# A minibinder for an archaeal Holliday junction resolvase

## The starting design

The starting design is a helical minibinder of 94 residues, modelled against an archaeal Holliday junction resolvase.

Target: MNEEDLRTIVIRDLQAKGINVMNFKSGTFDLMVEGSNPLILELKMITVGGKKGFIEKENVHKKGFAFTEDQTHEILKSKFPVYVLANDGHDYYLFNPKWVKFQVEELKGHDQAIVYEFRWNDNDWNVVPPTTYDEAIISIVRIVSRR

Starting binder: MSELIKKTPKEVAKELYEEISSMNLSEKEKYELFKKKAKEIAEKYAELVKEDLIDYADIVELQDDFMDYFFIDGKFVYLNGNGEIFRYLLKKLK

Computed backbone of the complex, before any changes:
């Protein structure tokens, strides 16, 4: 499953639960999820390792994903909270906006960064535990519907 | 029954913040302790989600609350009362 397939499924499943979704087809982010607490939802496909020359050796076996430079700028100035729904084809991770902003700030603090990758292992304090797709969708619905 | 079920994620994060801030530890030691305890709490939450005792959204909120209590402008804020914390807070207020 690629990101476009995931985007289609997520839109369908949120709409099936009564949630309005705007698809930003050519924008910096993927989706706007509407509700009492509207949010931006960015979809990321998890990879293992990264591009040669941009990853420290100890990161070669770590899971992660990348932000584009445009995404890093927009995350820092966004008027809406930016969540990331990441998946590795098996597990799903829902990262909250403050975590996302924190990672972007850490990444931009490193000189010579060409690709803004966040990499982790299972021991890292700053990574939410994995969950299922269904639980992640339910969590998004709960978040946008809370007062 | 786990003590964590009886508390909101915000209460859990606040209690960890108060615990660490009361310790006579260096900035580096407080950060390392925060990392260790935050991971331990997140793992306990994950077990509670597997048992259907809390929602996954509560883990997402816990991480948000850790960021609220422990970080200003993306930087870890240690709480032993030195002047760095007040400098960051003053910048935010202006």
């Amino acid at each position: 499953m690629n990101e476009e397939d995931l985007r289609t499924i997520v839109i369908r499943d949120l709409q099936a639960k009564g949630i309005n979704v705007m698809n930003f087809k050519s924008g910096t982010f993927d989706l706007m999820v509407e509700g009492s607490n509207p949010l931006i939802l960015e979809l990321k496909m998890i990879t293992v390792g990264g591009k040669k020359g941009f990853i420290e050796k100890e990161n070669v076996h770590k899971k992660g994903f990348a932000f584009t430079e445009d995404q890093t700028h927009e995350i820092l100035k966004s008027k809406f909270p930016v969540y990331v729904l990441a998946n590795d084809g098996h597990d799903y991770y829902l990262f909250n906006p403050k975590w996302v902003k924190f990672q972007v700030e850490e990444l931009k603090g490193h000189d010579q960064a060409i690709v803004y990758e966040f990499r982790w292992n299972d021991n890292d304090w700053n990574v939410v535990p994995p969950t299922t797709y269904d639980e992640a969708i339910i969590s998004i619905v709960r978040i946008v519907s809370r007062r | 029954m786990s003590e964590l079920i009886k508390k909101t994620p915000k209460e859990v994060a606040k209690e960890l913040y108060e615990e660490i801030s009361s310790m006579n530890l260096s900035e580096k030691e407080k950060y390392e302790l925060f990392k260790k305890k935050a991971k331990e709490i997140a793992e306990k939450y994950a077990e509670l989600v597997k048992e259907d005792l809390i929602d996954y959204a509560d883990i997402v909120e816990l991480q948000d609350d850790f960021m609220d209590y422990f970080f200003i402008d993306g930087k870890f804020v240690y709480l032993n009362g030195n002047g760095e914390i007040f400098r960051y807070l003053l910048k935010k207020l202006k």

Binder helix 4 lies across the target's Leu94, Val128 and Pro129, reaching from target Ser139 and Arg146 at one end to Lys98 and Phe102 at the other. Binder helix 3 sits against the target loop carrying Trp125. All structures here are predictions, and the binding outcomes are computed from them rather than measured.

Each step mutates the baseline, the best design so far, and is compared with it.

## The rim of the binding face

Step 1, p.Lys39Asn/p.Asp64Val, is predicted to diminish binding. In the baseline, binder Lys39 hydrogen-bonds to the target's Asp122 backbone and rests on Asn123 and Trp125, while binder Asp64 forms a salt bridge with target Lys98. Asparagine has less reach than lysine, and valine has no charge. Either loss could matter, but the variant yields no reliable pose to inspect.

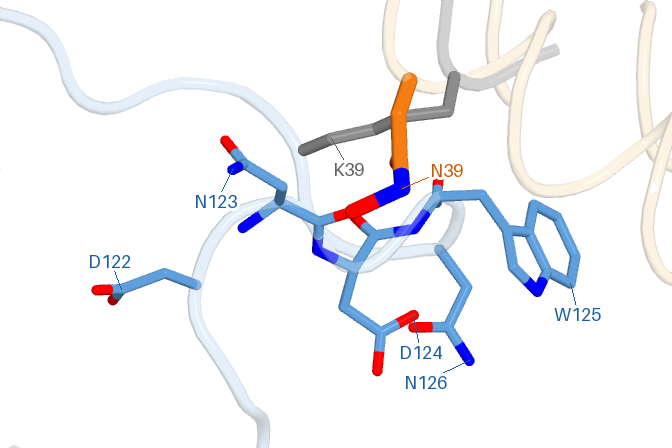
The p.Lys39Asn site near target Asp122, Asn123 and Trp125, with the old side chain gray, the new one orange and target residues blue. These views use one predicted model apiece and draw its polar contacts as dashes; the text follows the consensus of the predictions, so the two can differ.

In step 2, p.Phe34Val/p.Asp55Arg likewise lowers predicted binding. Binder Phe34 loses the ring that lies against target Trp125. Binder Asp55 sits between the target's Glu135 and Arg142, so reversing its charge might relieve repulsion from the former but would turn a salt bridge with the latter into repulsion. The variant's placement is uncertain, and the two effects cannot be separated.

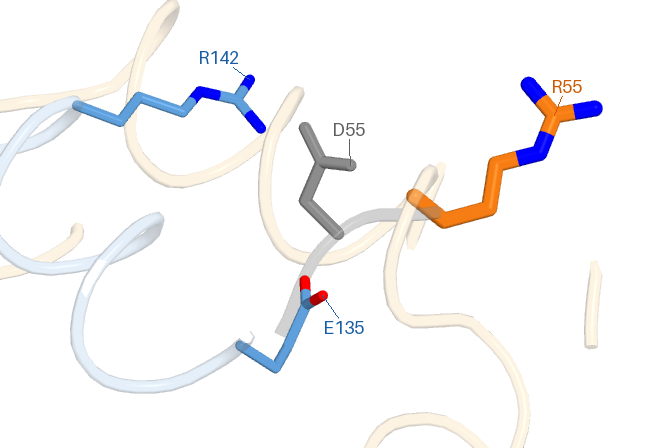
The p.Asp55Arg variant laid onto the earlier pose, with target Glu135 and Arg142.

Step 3 combines p.Lys39Leu/p.Tyr56Lys/p.Glu61Gln and is predicted to diminish binding. Binder Tyr56 hydrogen-bonds to the backbone of target Leu94 and Pro129, and binder Glu61 pairs with target Arg146. The mutations remove the tyrosine ring, the glutamate charge and the amine of binder Lys39 at once, and no convincing complex emerges.

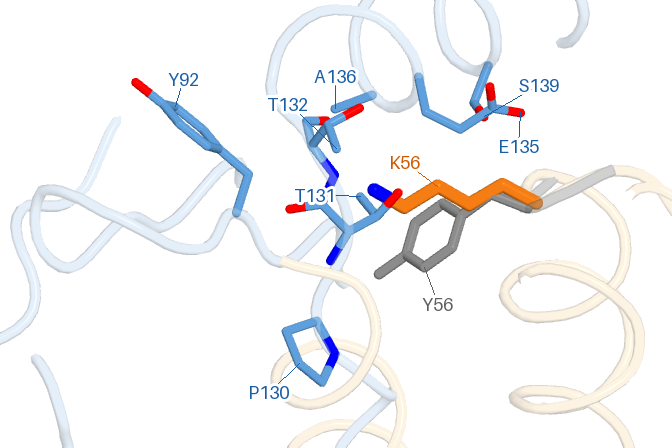
The p.Tyr56Lys variant laid onto the earlier pose, near target Tyr92, Thr131 and Glu135.

With p.Phe71Tyr in step 4, predicted binding falls. Binder Phe71, in the loop after helix 4, touches the target's Phe102 and Trp125. An added hydroxyl may fit poorly among these rings, though without a dependable pose that remains a guess.

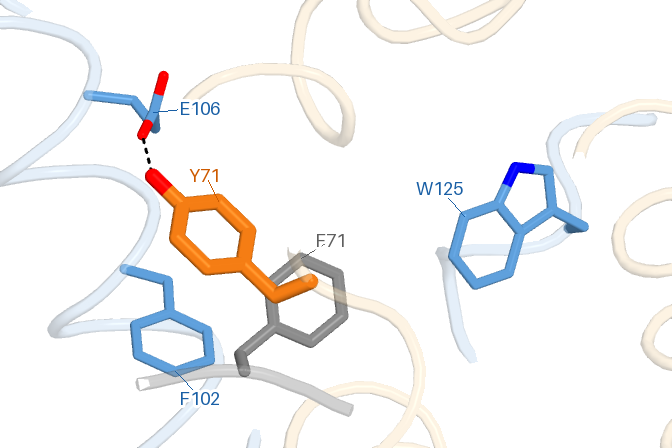
The p.Phe71Tyr site with target Phe102, Glu106 and Trp125.

## The middle of helix 4

Step 5, p.Gln63Met, is predicted to boost binding greatly. Binder Gln63 lies against target Val128 without a hydrogen bond to the target. Methionine keeps that contact and also reaches target Asn126, while binder Tyr56 gains contact with Val128. A flexible, nonpolar side chain probably suits this patch because it fills the space without burying an unpaired amide. The variant becomes the baseline.

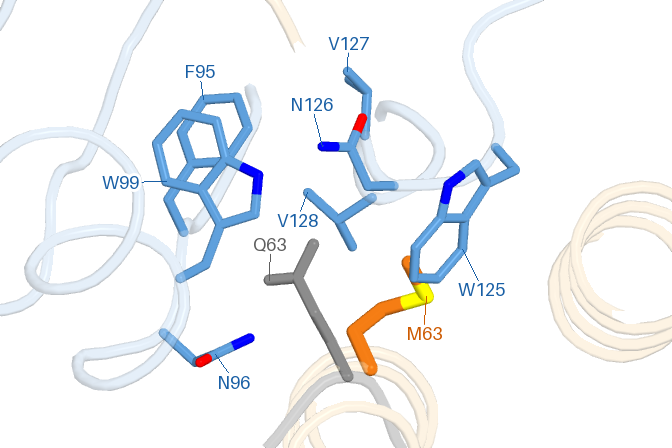
The p.Gln63Met site with target Trp99, Asn126 and Val128.

## Helix 5 and its flanking loops

In step 6, p.Arg87Lys/p.Leu93Ser brings a large predicted boost in binding. Neither original residue, in helix 5 and the loop after it, holds a steady target contact, and the new Ser93 only grazes target Gly109. The pose shifts, however: binder Tyr56 moves from target Val128 to Pro129, binder Val60 meets Tyr83, and binder Asp64 hydrogen-bonds to Asn96. Binder Phe34 and Ala42 leave target Trp125 and Pro129, respectively. The benefit appears indirect and cannot be assigned to either mutation. Both are carried forward.

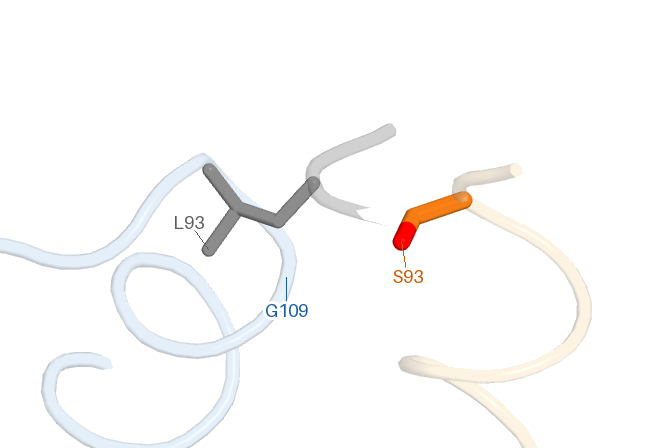
The p.Leu93Ser site and target Gly109, with the old binder laid onto the new pose.

Step 7, p.Val77Ser/p.Asn80Lys/p.Glu84Arg, is predicted to diminish binding sharply. These binder positions, in helix 5 and the loop before it, make no steady target contact before or after. The pose nevertheless moves, returning binder Tyr56 to target Val128 and breaking the salt bridge between binder Asp58 and target Arg146. This partly undoes the rearrangement of step 6.

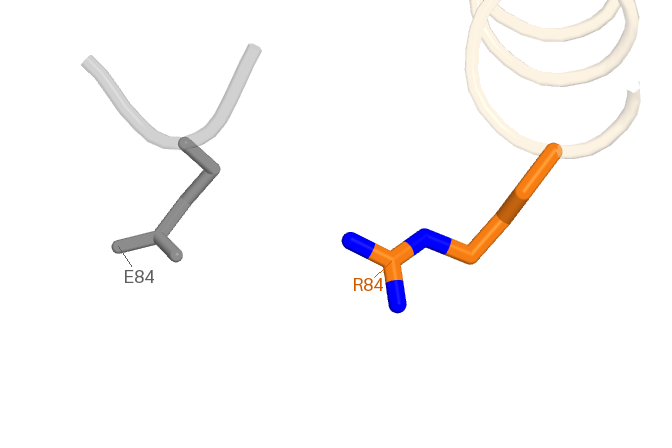
The p.Glu84Arg site, with the old binder laid onto the new pose and no target residue close enough to draw.

Predicted binding drops in step 8, with p.Leu89Pro. Binder Leu89 rests on target Phe102, a contact that proline loses. Proline also tends to disrupt helices, so a distorted helix 5 may explain the shifted pose, in which binder Ala57 leaves target Ile143 and binder Asp58 leaves Arg146.

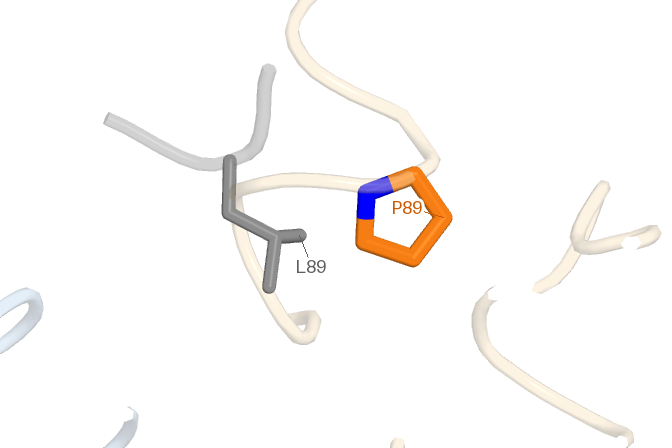
The p.Leu89Pro site, with the old binder laid onto the new pose and no target residue in range.

## Helix 4 and the loop before helix 5

Step 9, p.Asp64Asn/p.Val77Ser/p.Ile85Phe, is predicted to diminish binding severely. Of these binder residues, only Asp64 steadily engages the target, hydrogen-bonding to Asn96 and the Lys98 backbone. Asparagine could in principle do the same, while the other mutations may disturb the binder's own packing. No reliable pose is available to distinguish these possibilities.

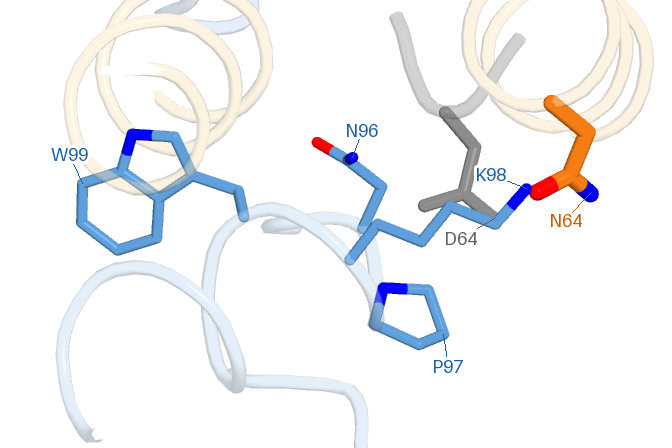
The p.Asp64Asn variant laid onto the earlier pose, with target Asn96, Pro97, Lys98 and Trp99.

Step 10 makes p.Val77Ser alone, and predicted binding falls steeply. Neither side chain touches the target steadily, yet the pose shifts and binder Tyr56, Ala57 and Asp58 lose contact with target Pro129, Ile143 and Arg146, respectively. Valine may brace the binder's loop in a way that small, polar serine cannot. This mutation could be enough to account for the losses in steps 7 and 9.

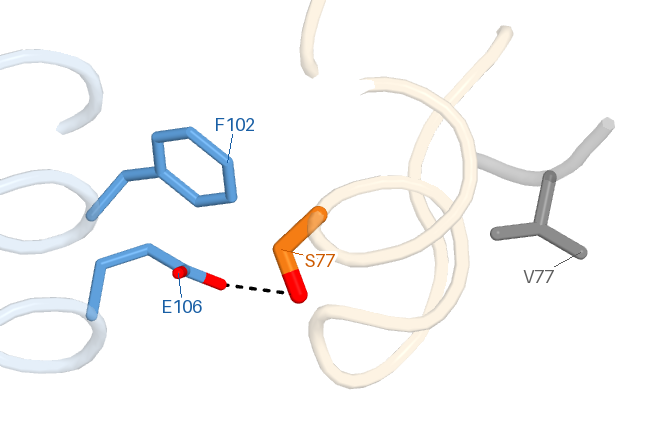
The p.Val77Ser site near target Phe102 and Glu106, with the old binder laid onto the new pose.

In step 11, p.Tyr56Phe is predicted to diminish binding greatly. Binder Tyr56 lies against the target's Leu94, Pro129, Thr131 and Glu135 and hydrogen-bonds to the Leu94 and Pro129 backbone. Phenylalanine lacks only the hydroxyl, yet the complex can no longer be placed with confidence. Those hydrogen bonds therefore seem to anchor the binder, which also fits step 3.

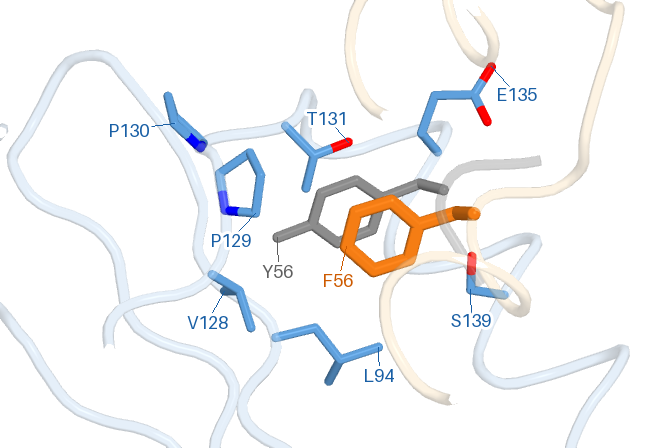
The p.Tyr56Phe site with target Leu94, Pro129, Thr131 and Glu135.

Step 12 pairs p.Val77Ser/p.Asn80Lys and gives a large drop in predicted binding. The new binder Lys80 only brushes target Phe102 and Glu106. Meanwhile the pose shifts, taking binder Ala38 off target Trp125, Tyr56 off Pro129 and Val60 off Tyr83. The lysine evidently does not make up for the serine.

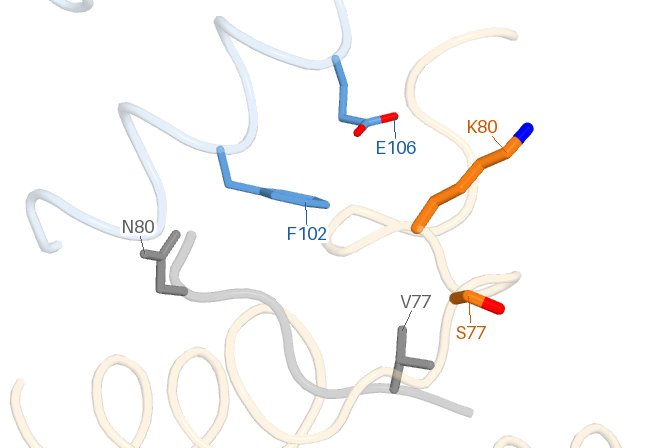
The p.Val77Ser/p.Asn80Lys sites near target Phe102 and Glu106, with the old binder laid onto the new pose.

On its own in step 13, p.Asn80Lys is predicted to diminish binding. Binder position 80 has no steady target contact with either residue. Elsewhere, binder Asp64 trades its hydrogen bond to target Asn96 for a salt bridge with Lys98, and binder Tyr56 slips from Pro129 to Val128. The contacts do not reveal how the lysine causes this.

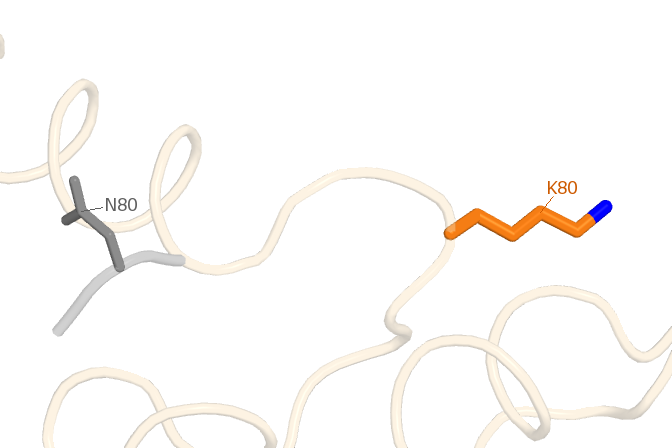
The p.Asn80Lys site, with the old binder laid onto the new pose and no target residue near enough to show.

## Helix 3 and the target's Trp125 loop

Step 14, p.Ala42Lys/p.Glu61Leu/p.Phe71Thr, is predicted to boost binding. Binder Ala42 has no steady target contact, whereas lysine reaches the backbone of target Asp124, Trp125 and Val127, where carbonyl oxygens can accept hydrogen bonds from its amine. Binder Leu61 lies against target Arg146 in place of the glutamate's salt bridge. Position 71 makes no steady contact before or after, but binder Phe70 meets target Trp125 as the pose shifts. The contributions are not separated, and all three mutations enter the baseline.

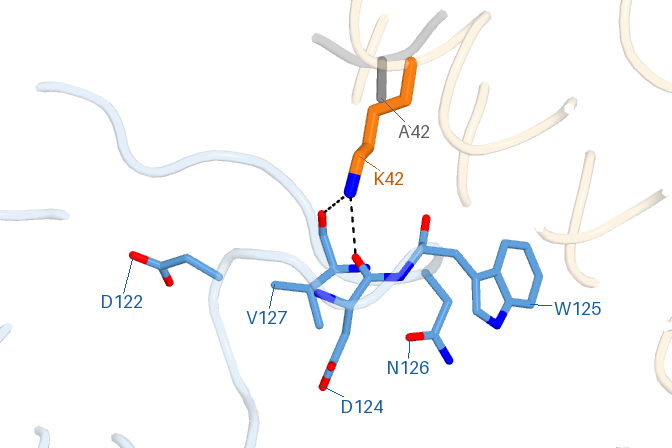
The p.Ala42Lys site with target Asp124, Trp125 and Val127.

With p.Lys42Phe in step 15, predicted binding declines sharply. The binder's new ring lies against target Trp125 but cannot replace the lysine's hydrogen bonds to the loop backbone, and the pose moves. This part of the target seems to favor a long hydrogen-bond donor over added nonpolar bulk.

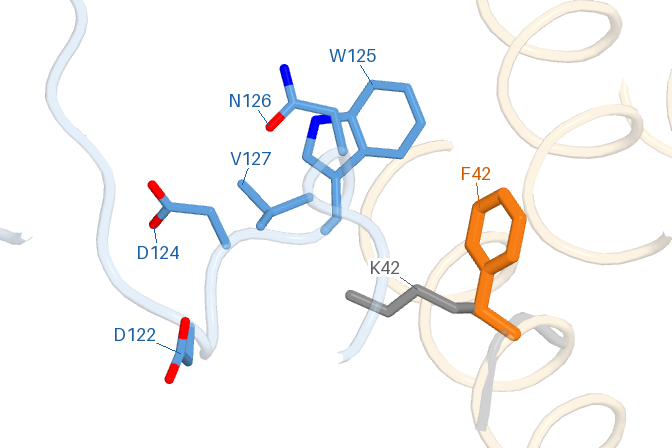
The p.Lys42Phe site with target Asp124, Trp125 and Val127.

## The Lys98 patch and the binder's periphery

Step 16, p.Asp64Asn/p.Asn80Lys, leaves predicted binding essentially unchanged. Binder Asn64 loses the hydrogen bond to target Asn96 but still lies against Asn96, Pro97 and Lys98 and bonds to the Lys98 backbone. Binder position 80 gives up the contact with target Phe102 that it has in this baseline. The charge at position 64 looks dispensable here, and the cost of Lys80 seems to depend on context. The baseline stays as it is.

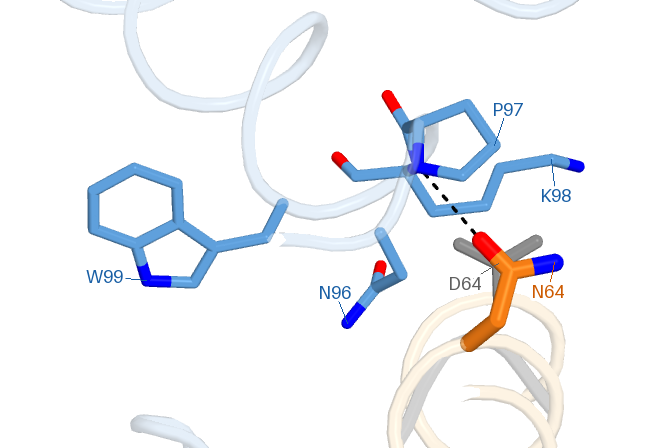
The p.Asp64Asn site with target Asn96, Pro97, Lys98 and Trp99.

In step 17, p.Glu84Arg makes no appreciable difference to predicted binding. Neither side chain at this helix 5 position holds a target contact, although the pose shifts and binder Lys39 regains its packing against target Asn123. The charge reversal appears tolerated, but it is not kept.

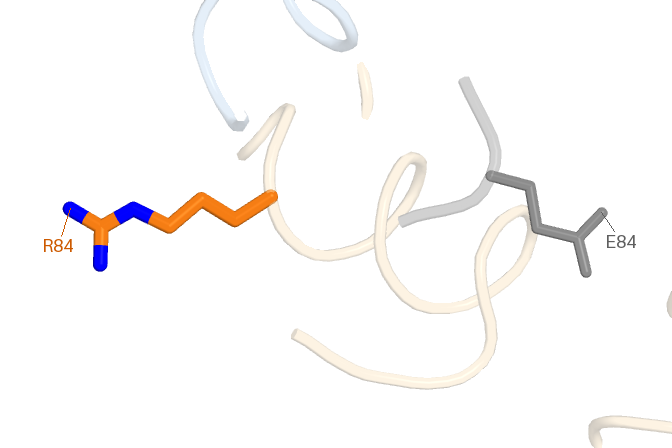
The p.Glu84Arg site, with the old binder laid onto the new pose and no target residue within drawing distance.

## The best design

The overall best is the design from step 14, carrying p.Ala42Lys/p.Glu61Leu/p.Gln63Met/p.Phe71Thr/p.Arg87Lys/p.Leu93Ser. It is predicted to bind far better than the starting design, and its interface is modelled with confidence.

Best binder: MSELIKKTPKEVAKELYEEISSMNLSEKEKYELFKKKAKEIKEKYAELVKEDLIDYADIVLLMDDFMDYFTIDGKFVYLNGNGEIFKYLLKKSK

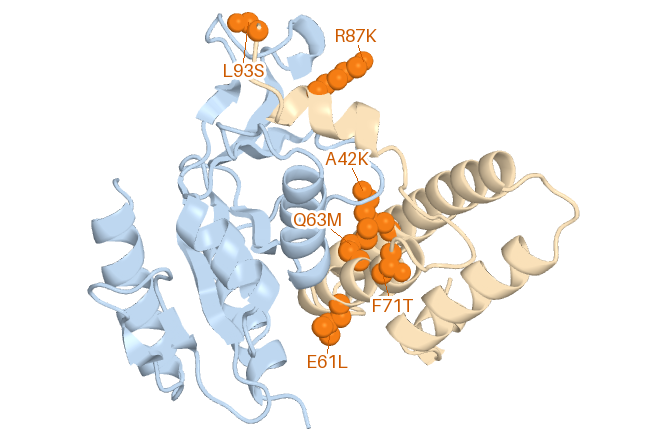
The whole final complex, with the target pale blue, the binder pale orange and side chains that differ from the start as orange spheres.

## What the target wants from a binder

The predictions favor hydrogen bonds to the target's backbone, surrounded by nonpolar packing. Binder position 56 calls for tyrosine, whose hydroxyl can reach target Leu94 and Pro129. At position 42, lysine suits the backbone of target Asp124, Trp125 and Val127. Phenylalanine is strongly disfavored at both.

Between these anchors, methionine is preferred to glutamine at binder position 63, against target Asn126 and Val128. In the best model, binder Ile59, Val60 and Met67 extend this nonpolar face, and binder Phe34, Phe66 and Phe70 gather around target Trp125, although none of these is tested alone.

At the rim, binder position 64 accepts aspartate or asparagine beside target Asn96 and Lys98, and leucine can stand in for glutamate at position 61. Binder Asp55 and Asp68 keep salt bridges with target Arg142 and Lys98.

Residues with little or no target contact also matter, probably by setting the pose. The predictions favor keeping binder Val77 and the Lys87 and Ser93 pair, and avoiding serine at position 77 and proline at position 89.